# Side-chain swaps in a nanobody designed against Exodeoxyribonuclease VIII

The target is Exodeoxyribonuclease VIII from Salmonella enterica.

Target sequence: MDTEKTKSLDTGTAFHCRVLEPEEFSKRFIIAPEFNRRTSAGKEEEKTFLEECARTGITVLTAEEGRKIEFMYQSVMALTECIAGEVDQ

Starting nanobody, numbered sequentially along the chain: EVQLVESGGGVVQPGGSLRLSCAASGFTISEYYMSWVRQAPGKGPEWVSSIVDFFGLTLYADSVKGRFTISRDNSKNTLYLQMNSLRPEDTALYYCARDPSFRGDGDERYSSQGTLVTVSS

Structure prediction before any mutation:
């Protein structure tokens, strides 16, 4: 069973929402913590988290997907500030 | 500096209630995945309950569903665990934890030292 993939998730869509509508991103997407699948407690926590997100319609991003989106977001913001600084000179 | 300080543990009879508190400083609890974890004598850590950042979504282990309620008070930056209908098997050291943030500014897991809950007749 492939439990770590949100098959319909479009990382580009999540990234655009993060950049353009950051408060909406926080309401629609949850970044999952890294669960300890080696323990019974960690497996139960992951299952419970995923079931509740599915019930409520919240889109789950893996920790890896979240880090990728944040990296791209910070890169865009750094470039934007560089361009704005050149204009102000 | 990140700190988590819990309180509210003690000795209670079966069927009783306790409310645990976990006061946070150095970060804003509503921005993080926050959990209660317990460790009974001679056992490994057991996840009890979590509250998820912006949604306030609450999660419970099957063993505590319907008896325990996690909550937070953002104005006091404090996490709570209301424990009702306590049973002897709930006896454990309880602690709160903040999981690492994907945003890079909270990439470490922090845990409180723990407060003992003893359920005994």
């Amino acid at each position: 069973m492939d439990t770590e993939k949100t098959k319909s998730l479009d990382t580009g869509t999540a990234f655009h929402c993060r950049v353009l509508e950051p408060e909406e991103f926080s309401k629609r997407f949850i970044i999952a913590p890294e669960f300890n699948r080696r323990t019974s407690a960690g497996k139960e926590e992951e299952k419970t988290f995923l079931e509740e997100c599915a019930r409520t319609g919240i889109t789950v991003l893996t920790a890896e997907e979240g880090r990728k989106i944040e990296f791209m977001y910070q890169s865009v913001m750094a470039l934007t500030e560089c361009i704005a600084g050149e204009v102000d000179q | 500096e990140v700190q988590l300080v819990e309180s509210g543990g003690g000795v209670v009879q079966p069927g009783g209630s306790l409310r645990l508190s976990c006061a946070a400083s150095g970060f804003t609890i509503s921005e993080y995945y926050m959990s209660w974890v317990r460790q009974a004598p001679g056992k490994g850590p057991e996840w009890v309950s979590s509250i998820v950042d912006f949604f306030g979504l609450t999660l419970y282990a099957d063993s505590v569903k319907g008896r325990f309620t996690i909550s937070r008070d953002n104005s006091k930056n404090t996490l709570y665990l209301q424990m009702n209908s306590l049973r002897p098997e709930d006896t454990a050291l309880y602690y709160c934890a903040r999981d690492p943030s994907f945003r890079g500014d909270g990439d470490e897991r922090y845990s409180s030292q723990g407060t003992l809950v003893t359920v005994s007749s």

Every structure and binding outcome described here is computed rather than measured.

1. Should S35K be made in the binder, recognition of the target is predicted to improve. S35, in CDR1, only grazes target E45, whereas K35 forms a salt bridge with it. Binder Y33 also gains a hydrogen bond to the backbone of target I31. The likely source of the gain is that lysine has both the reach and the positive charge to pair with the glutamate. This mutant becomes the parent sequence.

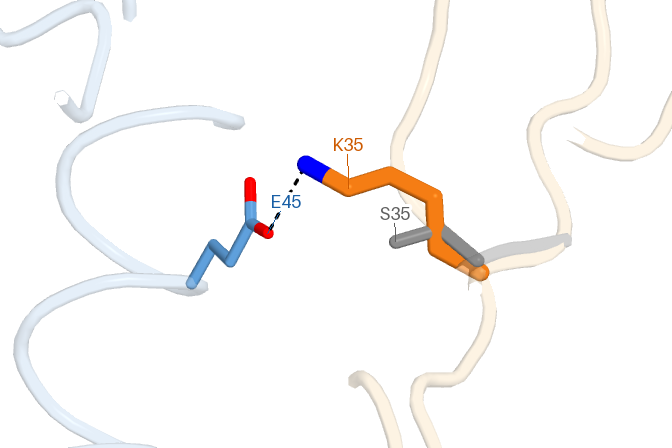
Binder swap S35K beside target E45, with the old side chain in gray, the new one in orange and the target residue in blue. In every panel, a dashed line is a polar contact in that particular model; the description keeps to bonds found in a majority of the models.

2. When it comes to Y33L, predicted binding gets worse. In the parent sequence, Y33 of CDR1 lies against target I30, I31, A32 and P33 and hydrogen-bonds to the I31 backbone. The mutant cannot be placed reliably on the target, so its contacts are unknown. Leucine keeps hydrophobic character but lacks the broad ring and the hydroxyl, which may explain the loss.

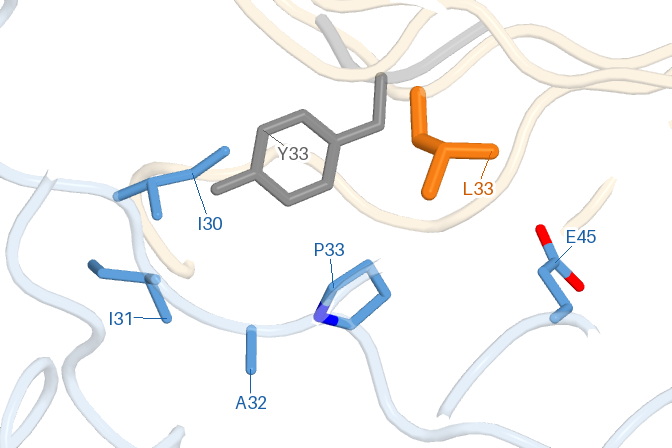
Y33L with target I30, I31, A32, P33 and E45.

3. Introduced into this binder, F54Y+F102R is a neutral change for modelled binding. In CDR2, Y54 rests against target S26, which F54 only brushes. In CDR3, R102 keeps the packing of F102 against target I31 and adds a hydrogen bond to its backbone. Meanwhile, binder Y33 gives up its own bond to that backbone, and instead packs against and hydrogen-bonds to target E45. The contacts seem to be redistributed without net benefit, and neither swap is kept.

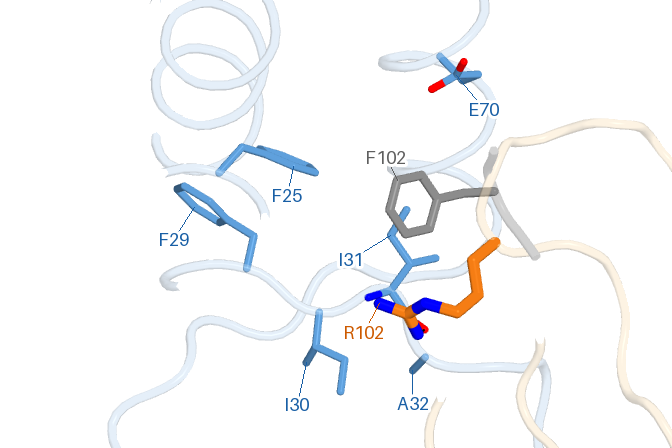
F102R with target F25, F29, I30, I31, A32 and E70.

4. If Y33R is made, binding is expected to be poorer. No dependable placement emerges to show whether arginine can cover target I30 to P33 as tyrosine does. Although the acidic target E45 is nearby, a flexible, charged side chain appears to be a poor substitute for a ring on this largely nonpolar stretch.

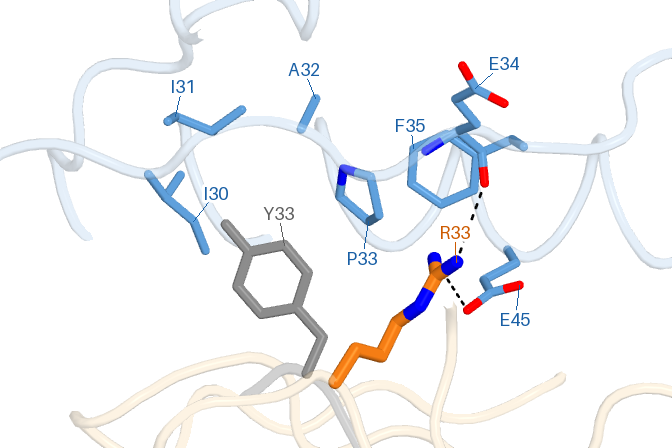
Y33R with the target stretch from I30 to F35 and target E45.

5. Once K35N is made, the computed interaction is severely undermined. Asparagine is uncharged and shorter than lysine, so it cannot reproduce the salt bridge to target E45. The mutant's position on the target is uncertain, but the result suggests that polarity alone is not enough here, and K35 stays.

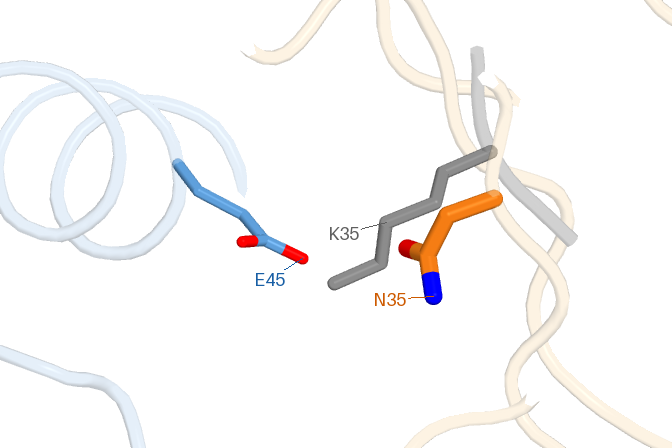
K35N beside target E45.

6. Should Y33M be made, recognition is predicted to deteriorate. M33 touches target P33 and E45 but loses the tyrosine's contacts with target I30, I31 and A32, including the backbone hydrogen bond. Binder S50 gains a hydrogen bond to target E45, which apparently does not compensate. A slender thioether probably covers this surface less well than a flat ring.

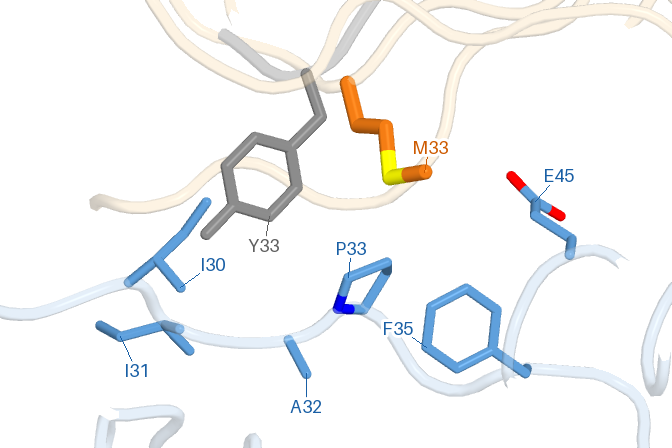
Y33M with target I30 to P33, F35 and E45.

7. As for F102Y, predicted binding stays about where it was. Y102 retains the packing against target I31 and extends to G66 in a target helix, while binder Y33 loses its hydrogen bond to the I31 backbone. The added hydroxyl seems to be tolerated without offering an advantage, so the parent sequence keeps F102.

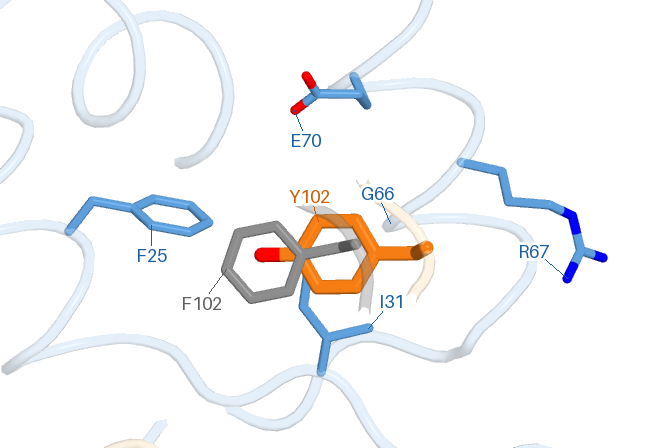
F102Y with target F25, I31, G66, R67 and E70.

8. Introduced into the parent sequence, L57Y is a setback for modelled binding. L57, in CDR2, lightly touches target I30, E52, T56 and I58, and tyrosine settles more fully against E52, T56 and I58. Binder F102 gains contact with target G66, and binder Y33 moves its hydrogen bond from target I31 to E45. These contacts do not explain the decline, and the swap is dropped.

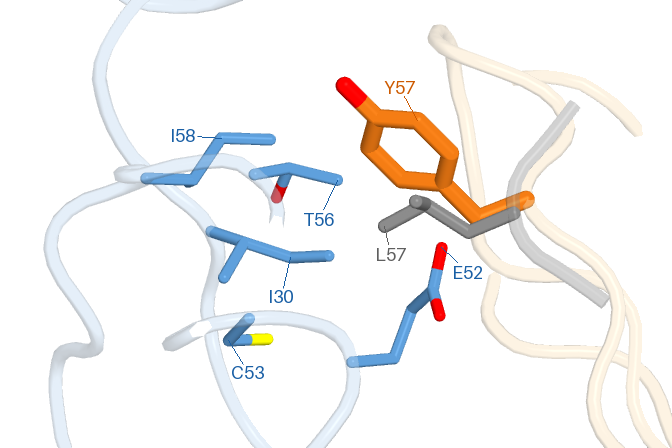
L57Y with target I30, E52, C53, T56 and I58.

9. If Y33W+K35L is made, binding is expected to be far poorer. The mutant has no reliable modelled arrangement on the target. Leucine cannot form the salt bridge with target E45, and tryptophan puts a larger ring without a hydroxyl where tyrosine meets target I30 to P33. The size of the drop resembles that of K35N, which fits with loss of the charge, but the effects of the two swaps cannot be separated.

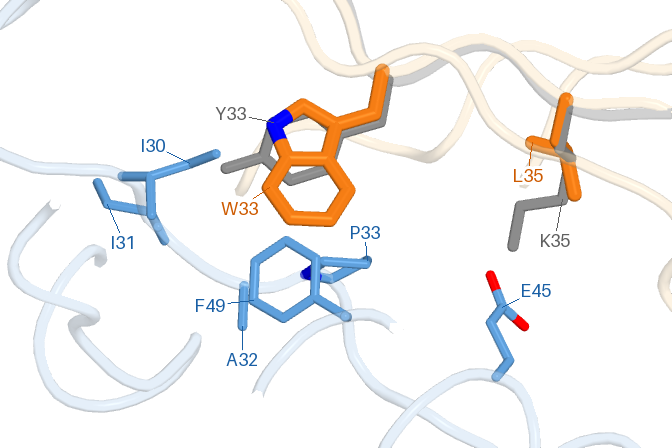
Y33W+K35L laid onto the pose of the parent sequence, with target I30 to P33, E45 and F49.

10. Once K35S+F54I is made, the predicted interaction is greatly weakened. Returning to serine removes the charged partner of target E45, while isoleucine replaces a ring that only skims target S26. The complex is too uncertain to supply new contacts. Loss of the lysine is again a plausible cause, although F54I is not tested alone and may contribute.

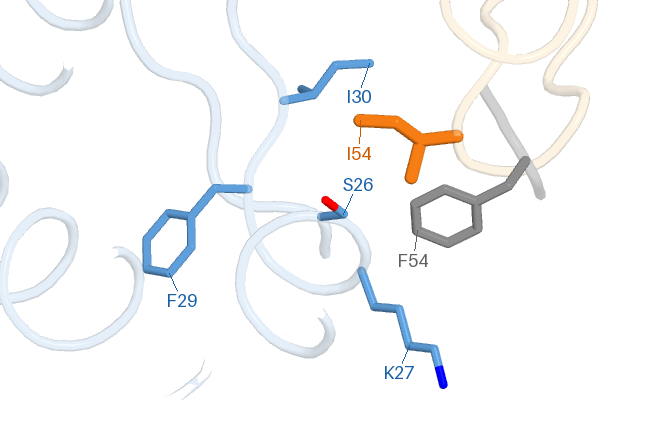
F54I, with the mutant laid onto the pose of the parent sequence, near target S26, K27, F29 and I30.

11. Should S50Y be made, recognition is predicted to deteriorate sharply. S50, in CDR2, makes only a glancing contact with target E45, and the tyrosine mutant finds no trustworthy placement. One interpretation is that a bulky ring crowds the space where binder K35 meets that glutamate. A residue that contributes little contact may still need to be small, and S50 is retained.

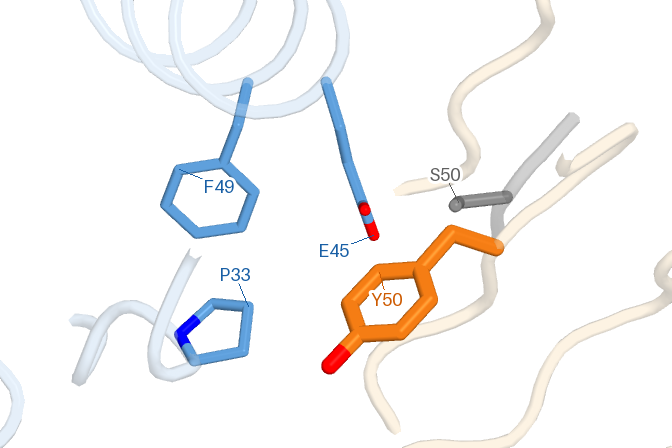
S50Y with target P33, E45 and F49.

12. When it comes to F54Q, computed binding gets better. Where phenylalanine only brushes target S26, glutamine packs against it and hydrogen-bonds to the backbone of target S26 and F29. Binder Y33 also shifts its hydrogen bond from target I31 to E45. The amide probably helps by engaging backbone groups that a phenyl ring cannot. This mutant, carrying S35K+F54Q, becomes the parent sequence.

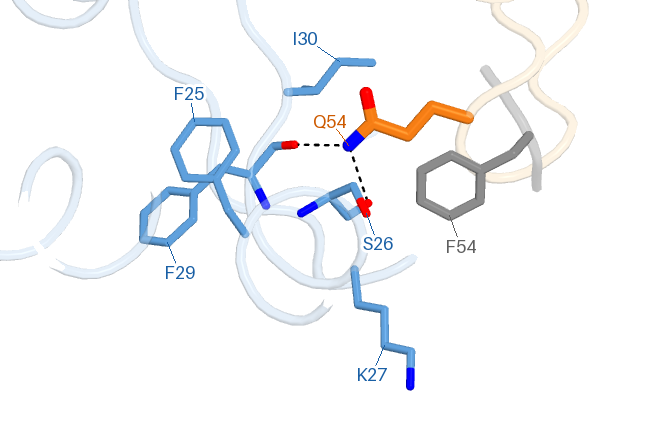
F54Q with target F25, S26, K27, F29 and I30.

13. Introduced into this binder, F102W is predicted to be neutral for binding. Tryptophan keeps the contact with target I31 and spreads across the helical target residues A63, G66, R67 and E70, while binder D99 loses its packing against target P33. That loss may offset the wider footprint, or the extra surface may simply add little. The swap is not carried forward.

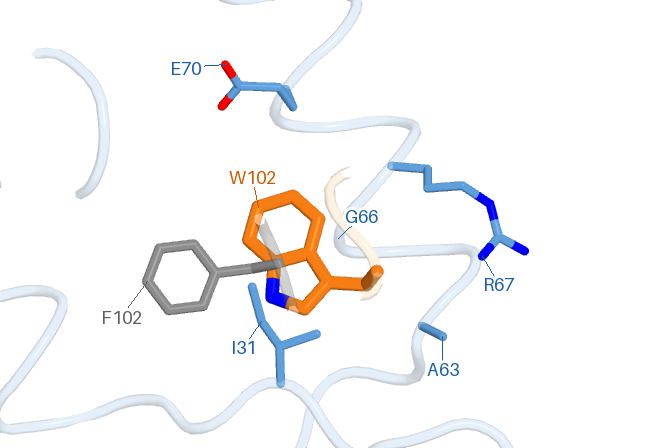
F102W, with the previous binder laid onto the new pose, near target I31, A63, G66, R67 and E70.

14. If D53G+L59I is made, binding is expected to be better. Both swaps lie in CDR2. D53 has no persistent target contact and G53 just reaches target I30, while I59 meets the same helical target residues as L59, namely T48, F49 and E52. Elsewhere, binder L57 gains packing against target I30, and binder F102 against target G66 and E70. Binder Q54 loses its hydrogen bonds to the target backbone, and binder F55 loses contact with target F29. Glycine may let the loop settle differently, or isoleucine may fit the helix better, but neither can be credited alone. Both enter the parent sequence.

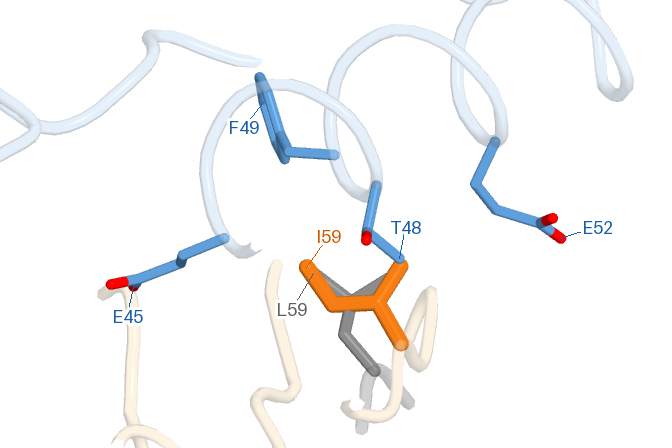
L59I with target E45, T48, F49 and E52.

15. Once Q54F is made, the modelled interaction is strengthened. In this parent sequence, Q54 rests against target S26 without its earlier hydrogen bonds. The restored phenylalanine covers both S26 and K27 of the target, although binder L57 loses its packing against target I30. The contrast with mutant 12 suggests that the preference depends on context: glutamine is favored while it can bond to the backbone, and the ring once D53G+L59I is present. This mutant becomes the parent sequence.

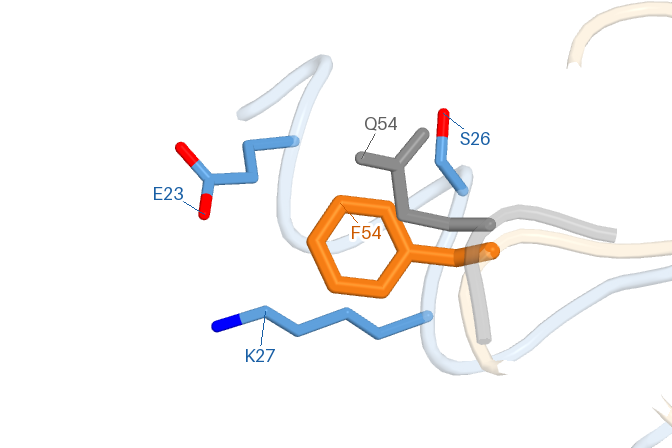
Q54F with target E23, S26 and K27.

16. Should F102M be made, recognition is predicted to continue essentially unaltered. Methionine keeps the contact with target I31 but gives up those that phenylalanine makes with target A63, G66 and R67. Binder D99 also no longer lies close to the like-charged target E45. Reduced repulsion may balance the lost packing, though the other swaps at position 102 also suggest that contact with this helix matters little. F102 stays.

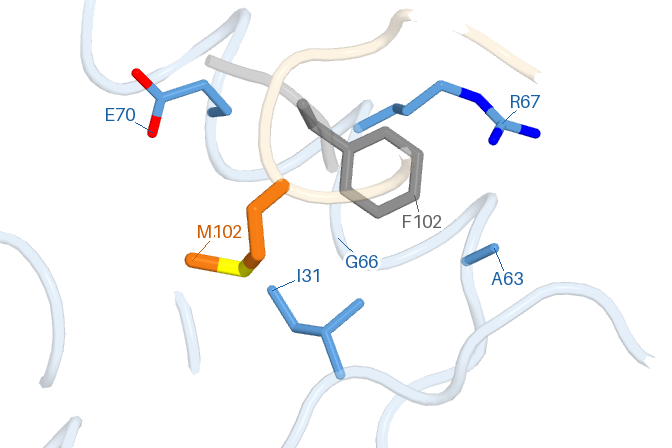
F102M with target I31, A63, G66, R67 and E70.

The best design overall is mutant 15, which differs from the start by S35K+D53G+L59I. It is predicted to bind far better than the starting nanobody, with moderate confidence in the modelled interface.

Final sequence: EVQLVESGGGVVQPGGSLRLSCAASGFTISEYYMKWVRQAPGKGPEWVSSIVGFFGLTIYADSVKGRFTISRDNSKNTLYLQMNSLRPEDTALYYCARDPSFRGDGDERYSSQGTLVTVSS

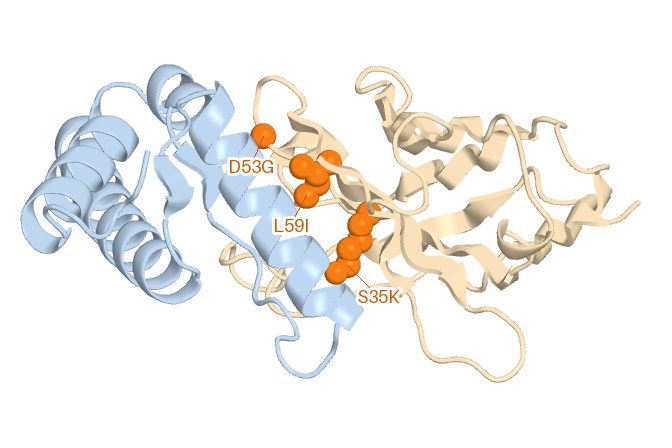
The whole final complex, with the target in pale blue, the binder in pale orange and the side chains that differ from the start as orange spheres.

The predictions favor a binder organized around target E45 and the neighboring nonpolar surface. Lysine at binder position 35 supplies the salt bridge, and every mutant that removes it fares far worse. Tyrosine at 33, which in the final design lies against target P33, E45 and F49 and hydrogen-bonds to E45, is preferred to leucine, methionine or arginine. At nearby binder position 50, a small serine is strongly preferred to tyrosine.

Around this center, the binder's framework W47 and CDR2 residues L57 and I59 lay hydrophobic side chains along the target helix from E44 to C53, while binder V52, F54 and F55 cover target I30, S26 and K27. The predictions favor G53 and I59 as a pair and, in their presence, phenylalanine at 54. Binder position 102 is permissive, accepting aromatic residues, methionine and, alongside F54Y, arginine, all of which keep contact with target I31. The changes to avoid are removing the charge at 35, replacing the tyrosine at 33, and putting a bulky ring at 50 or 57. A wider contact surface alone does not ensure better predicted binding.